# Tuning a minibinder against a GspF domain

The target is a bacterial type II secretion system protein GspF domain-containing protein.

Target sequence: MPVYTWVGRARGGEIRKGEIEAANEAQVRLQLRRLRVIPTKIKAKPKDISEYLPFLKPKIAHKDVVIFTRQFATMIDAGLPLVQGLDILAKQQENRSLQRILTEIKEDVEKGSTFAEALEKHPKLFDKLYVNMVAAGEVGGIYCYL

Starting binder: GSSSDDEEAAERLDVAYYMYEAGQKLYDLWVRQARKHGGSRRARRAVREYRRLMRAWEREYRAAQ

In silico complex, binder last:
């Protein structure tokens, strides 16, 4: 399936850009109309061996966030310090991309970021609602930073 | 037939479902932690905030269907 890059105006005049899989440019325009986006540019992404790169770079599924969250919750409930819990969970990840992200989060917290601030750097996995829930736990004094 | 519209909608539903489930785990943790501390004023305030966030998540999940 070809991938197209696009640039367009959303409701309210905001400039947005993204990528869409579609059979042709006409279908890209139809999808953008459903999203209430008026396209200013649509360009087919070049075909290359990048379609084979996904076999080399592990994808992170949102169900992995659920598994991480369940395991994390168990560790915090048991009283483990935040950094220790993050370190254990990062090292347990089979998915190397998730392992790298969790390690980055752990390192940010070690440098003085709050847990919520560290998560904000990875919005594809941890959306605004997730981050806000984590921040509420910070206000509630749940995390052990020792 | 599968169209790009059907695939896109299914992906949005999957993301919304998994993020809602993750939020549920965080909510359960926060409620358990609040109960451990005997219902302090700080803990009760935190639980109210957690509930507000869960309602927002539920709205996004329903909007994705």
């Amino acid at each position: 399936m070809p991938v197209y890059t696009w640039v367009g105006r959303a409701r309210g005049g905001e400039i947005r850009k993204g990528e869409i899989e579609a059979a042709n440019e006409a279908q890209v325009r139809l999808q953008l109309r459903r999203l209430r986006v008026i396209p200013t540019k649509i360009k087919a992404k070049p075909k290359d061996i990048s379609e084979y790169l996904p076999f080399l770079k592990p994808k992170i599924a949102h169900k992995d966030v659920v598994i991480f969250t369940r395991q994390f919750a168990t560790m915090i409930d048991a009283g483990l310090p935040l950094v220790q819990g993050l370190d254990i969970l990062a090292k347990q990840q089979e998915n190397r991309s998730l392992q790298r992200i969790l390690t980055e989060i752990k390192e940010d917290v070690e440098k003085g970021s709050t847990f919520a601030e560290a998560l904000e750097k990875h919005p594809k996995l941890f959306d605004k609602l997730y981050v806000n829930m984590v921040a509420a736990g910070e206000v509630g004094g749940i995390y052990c930073y020792l | 037939g599968s169209s790009s519209d059907d695939e896109e909608a299914a992906e949005r539903l999957d993301v919304a479902y998994y993020m809602y489930e993750a939020g549920q785990k965080l909510y359960d943790l926060w409620v358990r932690q609040a109960r451990k501390h005997g219902g302090s004023r700080r803990a009760r305030r935190a639980v109210r905030e957690y509930r507000r966030l869960m309602r927002a998540w539920e709205r996004e999940y329903r909007a994705a269907q």

Every structure and outcome here is a computed prediction, not a laboratory measurement.

## 1. Y50->A

Is Y50->A better than the starting binder, worse, or a tie? It is predicted to be far better, and becomes the reference, the design each round builds on until another beats it. On helix 2, the tyrosine touches target M133 and A136 and hydrogen-bonds to the latter's backbone. Alanine keeps only the M133 contact, suggesting that the ring crowds this spot.

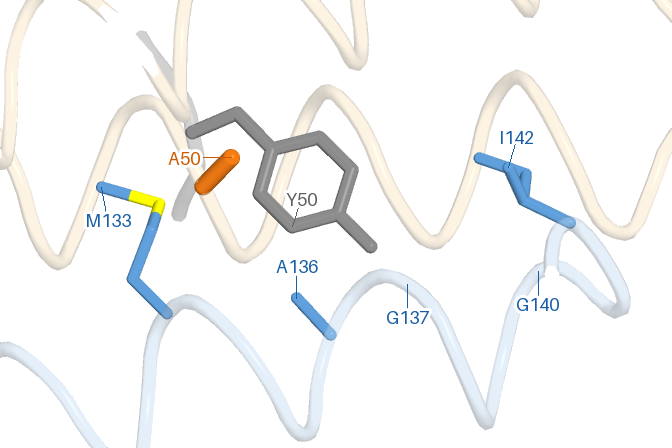
Y50->A beside target M133 and A136, with the old side chain gray, the new one orange and target residues blue. The close-ups each come from a single predicted structure, whose polar contacts are dashed; the text goes by what most predictions agree on, which may be fewer bonds.

## 2. R32->V and M54->G

Do R32->V and M54->G improve or spoil binding? They are predicted to spoil it badly. Valine gives up a salt bridge from helix 1 to target D77, while glycine on helix 2 hardly reaches target M133, where methionine rested. Either loss could be responsible.

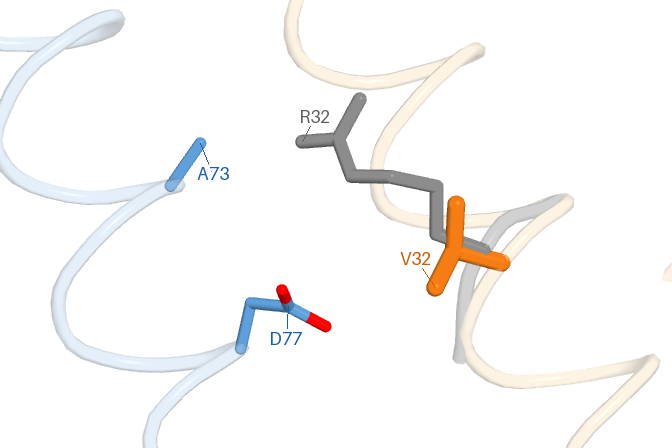
R32->V near target A73 and D77.

## 3. W30->E

Which binds more strongly, W30->E or the reference? The reference, by a wide predicted margin. On helix 1, tryptophan hydrogen-bonds to the backbone of target M133 and lies against M133, G137, I142 and Y143. Glutamate bonds to the G137 backbone instead and loses M133 and Y143, while binder M19 and R42 also shed contacts. This largely nonpolar patch probably suits a ring better than a charge.

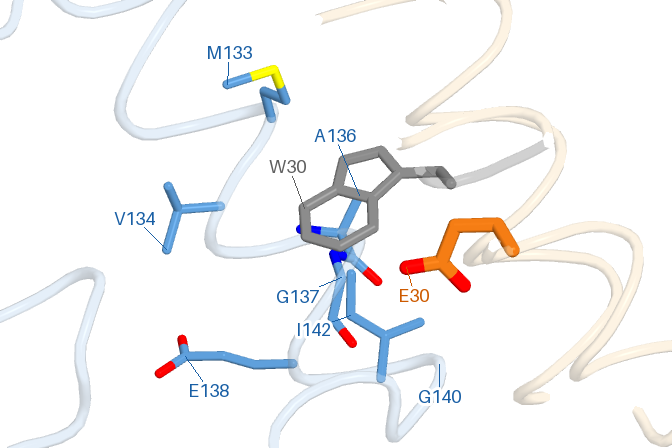
W30->E among target M133, G137 and I142.

## 4. M54->I

Is M54->I better, worse or level? Worse, according to the prediction. Both side chains touch target M133, and binder L29 even gains contacts, so the contacts don't explain the drop. Flexible methionine may simply fit better than branched isoleucine.

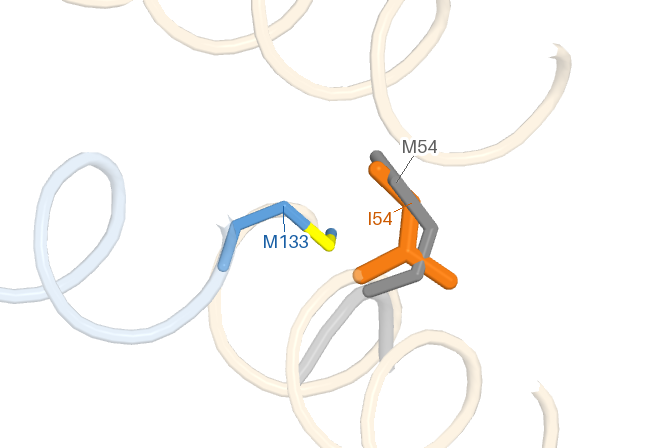
M54->I next to target M133.

## 5. M19->V and L53->W

Would M19->V with L53->W help or harm binding? The pair is expected to harm it greatly. Position 19 on helix 1 trades target H62, V65 and Y130 for D127. On helix 2, position 53 keeps target N132 but loses M133, and binder W57 loses target Y130 and M133. Hydrophobic packing seems to suffer on both helices, though neither mutation is tested alone.

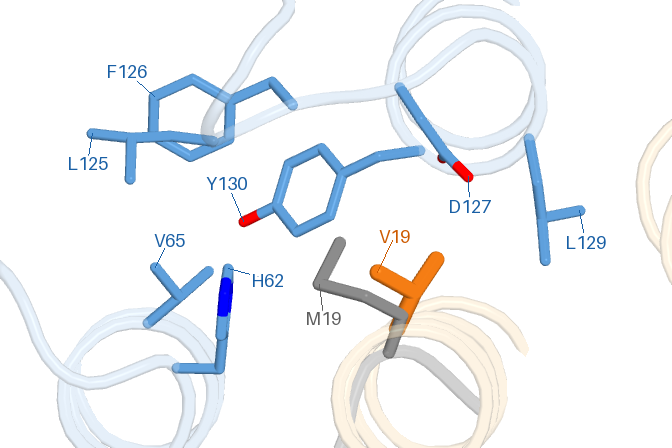
M19->V near target H62, V65, D127 and Y130.

## 6. G23->Q and Q33->W

How does G23->Q with Q33->W rank against the reference? The reference is predicted to bind far more strongly. On helix 1, G23 just grazes target M133, while Q33 hydrogen-bonds to target D77 and touches I142. The variant cannot be placed reliably, so crowding and a lost hydrogen bond are only possible explanations.

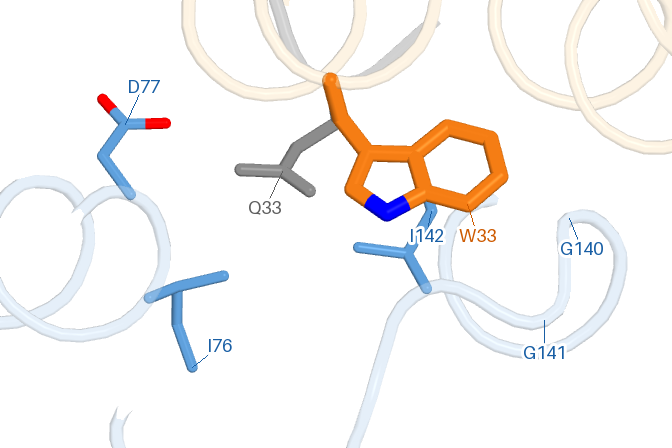
Q33->W near target D77 and I142, with the variant overlaid on the reference pose.

## 7. E49->H

Does E49->H count as better, worse or a tie? It is computed to be worse. Both residues sit against target A136 from helix 2, leaving no clear cause in the contacts. Glutamate's charge or its greater preference for helices might matter.

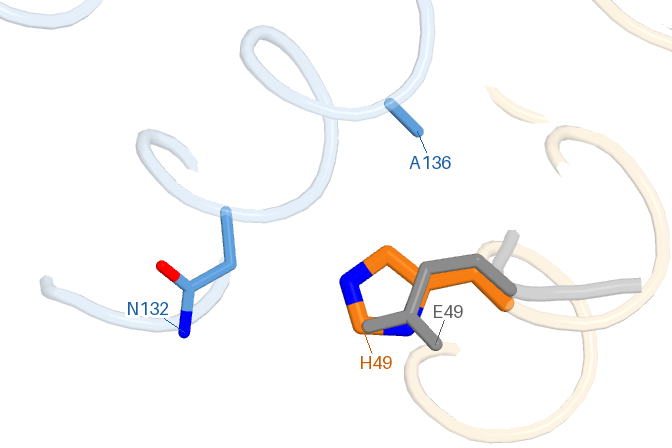
E49->H beside target N132 and A136.

## 8. L26->E and Y27->L

Do L26->E and Y27->L tend to strengthen or weaken binding? Predicted binding weakens sharply. On helix 1, L26 nestles against target T69, Y130 and M133, whereas Y27 only brushes M133. The variant has no dependable bound model. Burying a charge at 26 is a plausible cause, but the two effects cannot be separated.

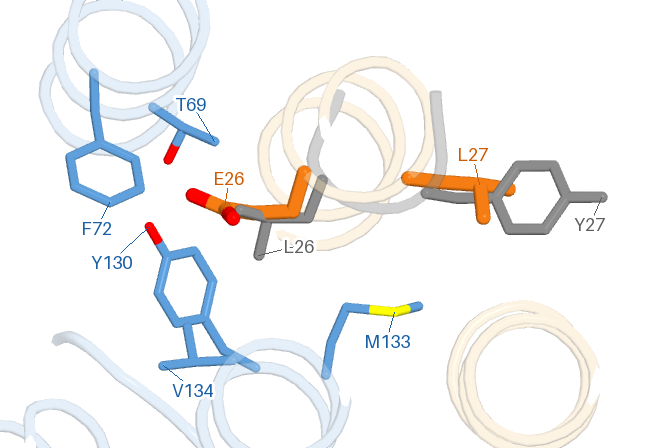
L26->E and Y27->L near target T69, Y130 and M133, with the variant overlaid on the reference pose.

## 9. L29->G

Which is the stronger binder, L29->G or the reference? The prediction heavily favors the reference. Leucine on helix 1 meets target A73 and I76, and with glycine the binder's placement becomes uncertain. Glycine removes the side chain and may also loosen the helix.

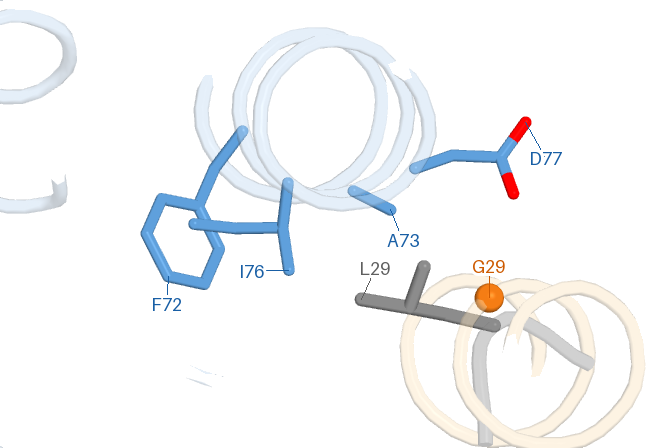
L29->G facing target A73 and I76.

## 10. V15->R and W30->Y

Is V15->R with W30->Y a gain, a loss or a tie? It is a predicted gain, and both mutations join the reference. Arginine on helix 1 keeps valine's contact with target H62 and adds a hydrogen bond to the backbone of target P123.

Tyrosine preserves tryptophan's packing and backbone bond, and adds a hydrogen bond to target Y143. Binder L29 and R32 gain packing, while M19 loses target H62. Either new bond could help, so the credit belongs to the pair.

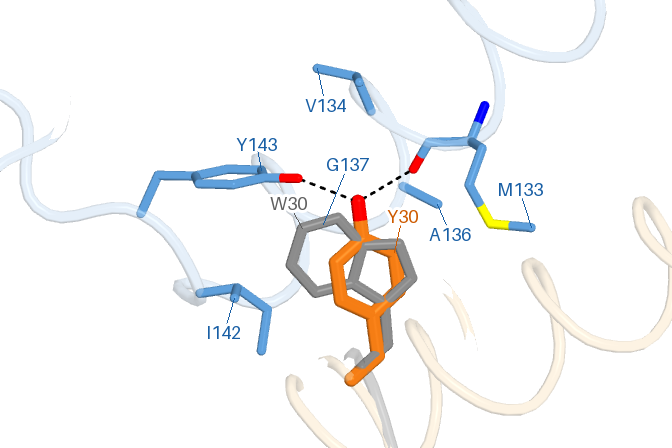
W30->Y among target M133, G137, I142 and Y143.

## 11. A50->I

Does A50->I improve or spoil binding? It is expected to spoil it. Isoleucine retains target M133 and reaches A136, but binder R42 loses touch with target G140. As with tyrosine, the extra bulk seems to cost more than the extra contact returns.

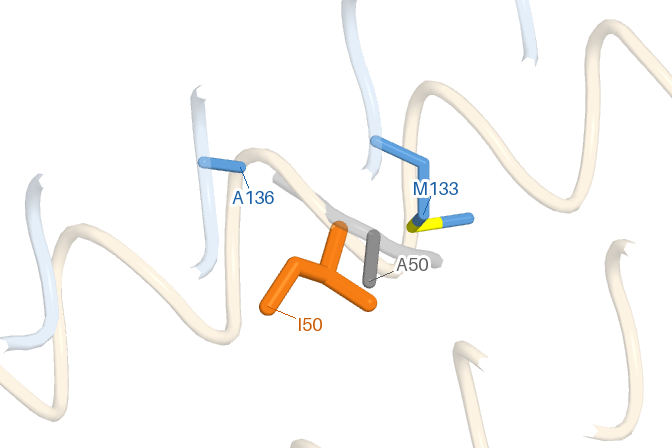
A50->I beside target M133 and A136.

## 12. R15->I

Which binds more tightly, R15->I or the reference? They are predicted to be about equal, so arginine stays. Isoleucine still touches target H62 but drops the bond to P123, and binder M19 regains H62. That bond looks dispensable, hinting that tyrosine matters more in round 10.

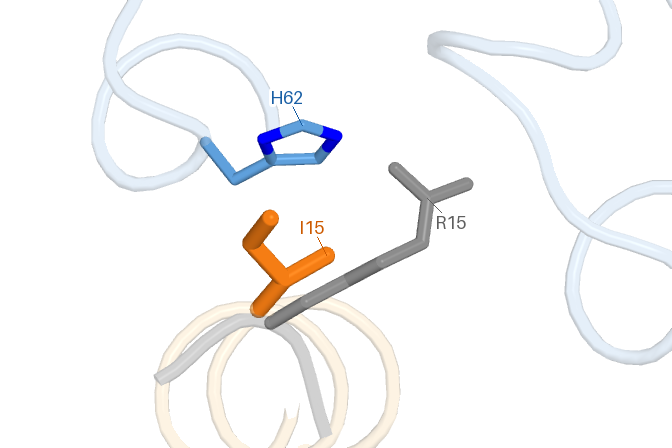
R15->I near target H62, with the old binder overlaid on the new pose.

## 13. D14->E

Better, worse or a tie for D14->E? It is a predicted tie. Aspartate on helix 1 only skims target H62, and glutamate finds no lasting partner, as might be expected at the rim of an interface.

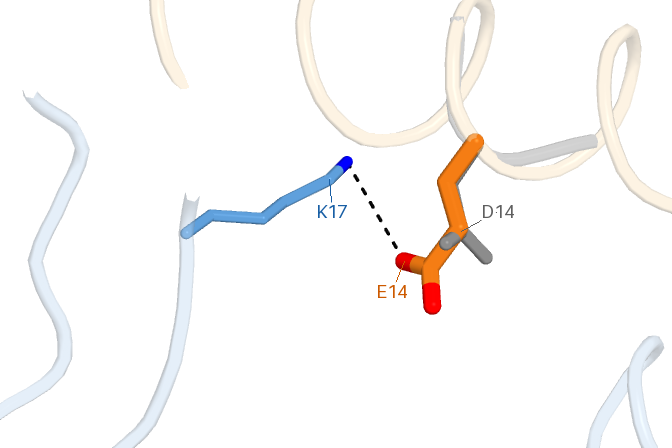
D14->E with target K17, the old binder overlaid on the new pose.

## 14. L29->I

Does L29->I help or hurt binding? In the prediction it does neither. Leucine now touches target A73, I76, D77 and I142, while isoleucine keeps only A73 and D77. The position apparently tolerates thinner packing.

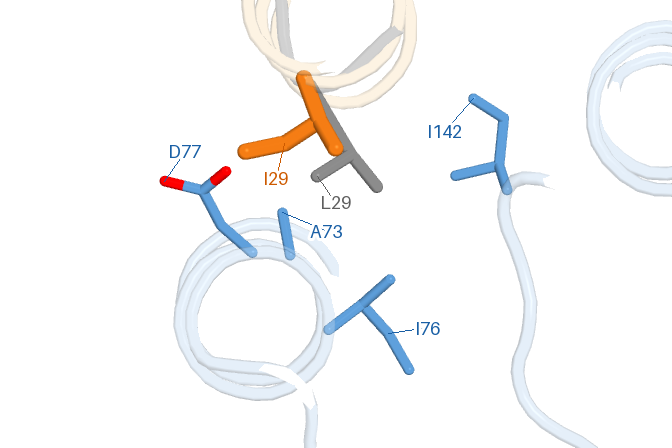
L29->I among target A73, I76, D77 and I142.

## 15. K25->E

Where does K25->E rank beside the reference? Their modelled binding is about the same. Lysine on helix 1 lies against the similarly charged target R70. Glutamate forms a salt bridge with it and also touches T69, while binder L29 loses target D77. The cost of pulling charges away from water may offset the attraction.

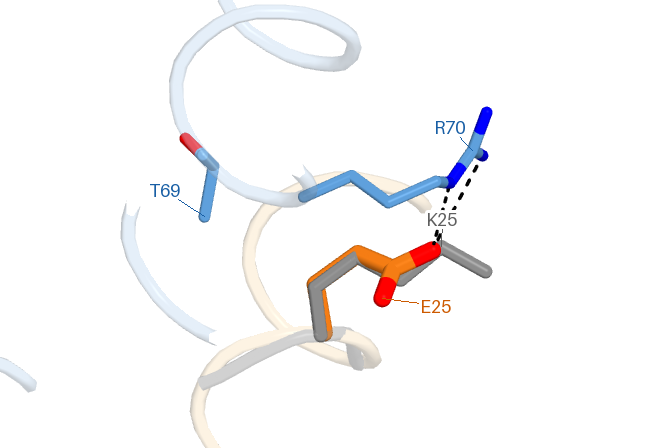
K25->E beside target T69 and R70.

## 16. R15->N and A50->V

Is R15->N with A50->V better, worse or even? The pair is predicted to be worse. Asparagine keeps target H62 but loses the P123 bond, and valine touches target M133 as alanine does. Rounds 11 and 12 point toward bulk at 50 as the cause, though asparagine may contribute.

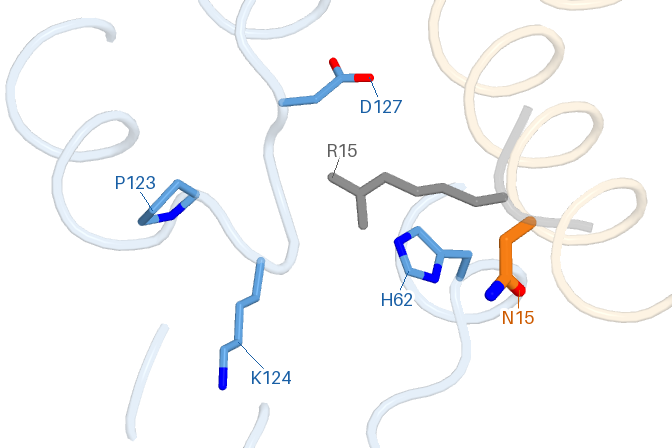
R15->N near target H62 and P123.

## 17. K25->F

Would K25->F strengthen or weaken binding? Little change is expected. Phenylalanine keeps the contact with target R70 and adds V66. With lysine, glutamate and phenylalanine ranking alike, this position seems permissive.

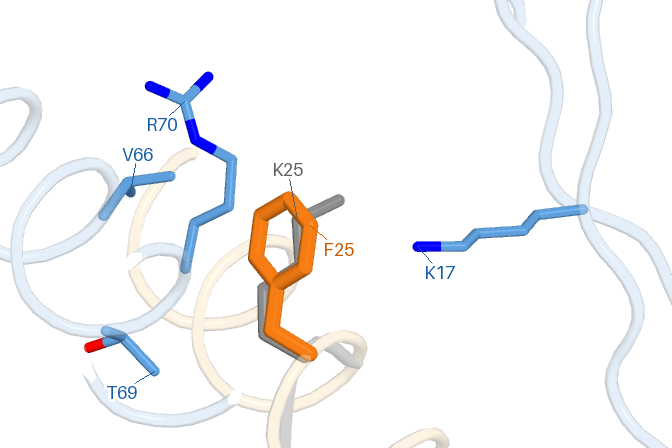
K25->F near target V66 and R70, with the old binder overlaid on the new pose.

## 18. L29->N

Which comes out ahead, L29->N or the reference? Neither, as predicted binding is similar. Asparagine gives up packing against target I76, D77 and I142, but touches A73 and hydrogen-bonds to its backbone. Binder Q33 gains a bond to the backbone of target I76. These polar contacts may make up for the lost packing.

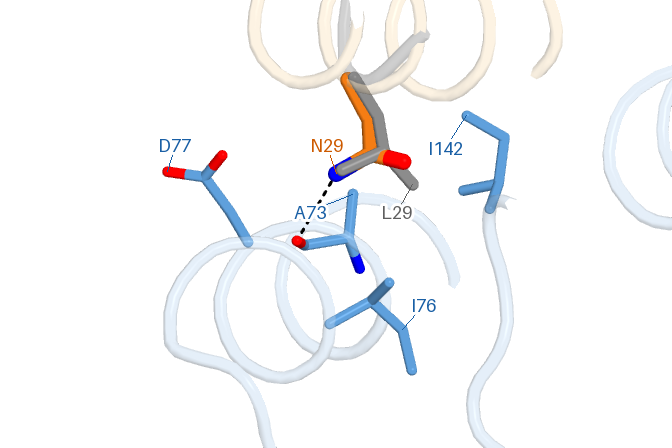
L29->N beside target A73, I76 and D77.

## 19. W57->M

Is W57->M better, worse or a tie? It is predicted to be better and becomes the reference. On helix 2, methionine keeps tryptophan's contacts with target L129 and Y130 but lets go of M133. Contacts alone don't account for the gain, though a slimmer, flexible side chain may settle in more easily.

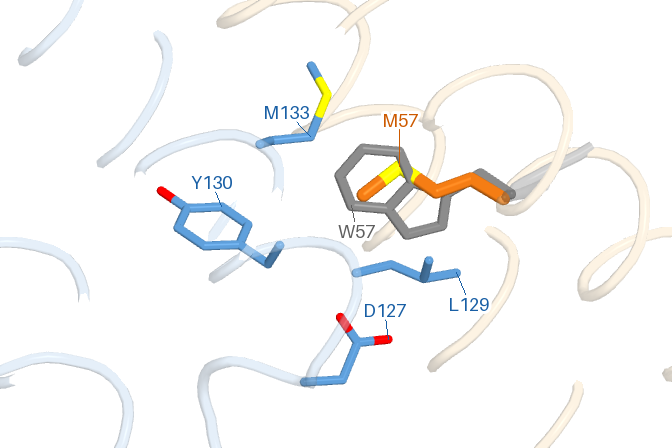
W57->M near target L129, Y130 and M133.

## What this target wants

The best design in the series carries V15->R, W30->Y, Y50->A and W57->M, and is predicted to bind far better than the start.

Final sequence: GSSSDDEEAAERLDRAYYMYEAGQKLYDLYVRQARKHGGSRRARRAVREARRLMRAMEREYRAAQ

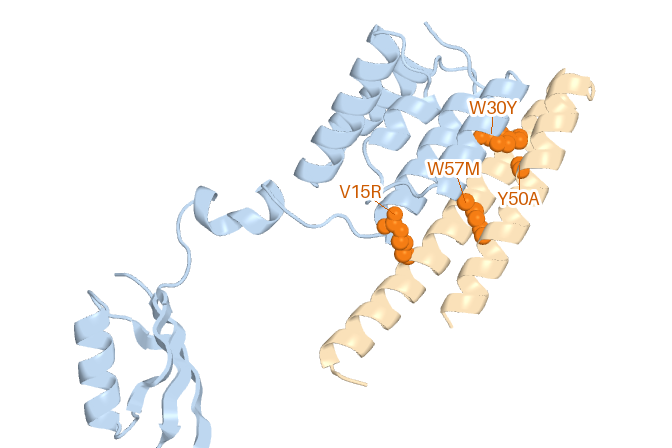
The final complex, with the target pale blue, the binder pale orange and side chains that differ from the start as orange spheres.

The predictions favor well-fitted packing around target Y130 and M133. On binder helix 1, that means an aromatic hydrogen-bond donor at 30 and, judging from paired mutations, M19 and L26. On helix 2, they favor a small alanine at 50, methionines at 54 and 57, glutamate over histidine at 49, and probably leucine at 53. Binder R32, Q33 and K36 supply polar partners for target D77, although none is tested alone.

Binder positions 14, 15 and 25 look more forgiving, and 29 accepts leucine, isoleucine or asparagine. The predictions argue against bulk at 50, glycine at 29, and a negative charge at 30 or, less certainly, 26. They also give little reason to chase contacts for their own sake, since the preferred side chains at 50 and 57 touch less of the target than those they replace.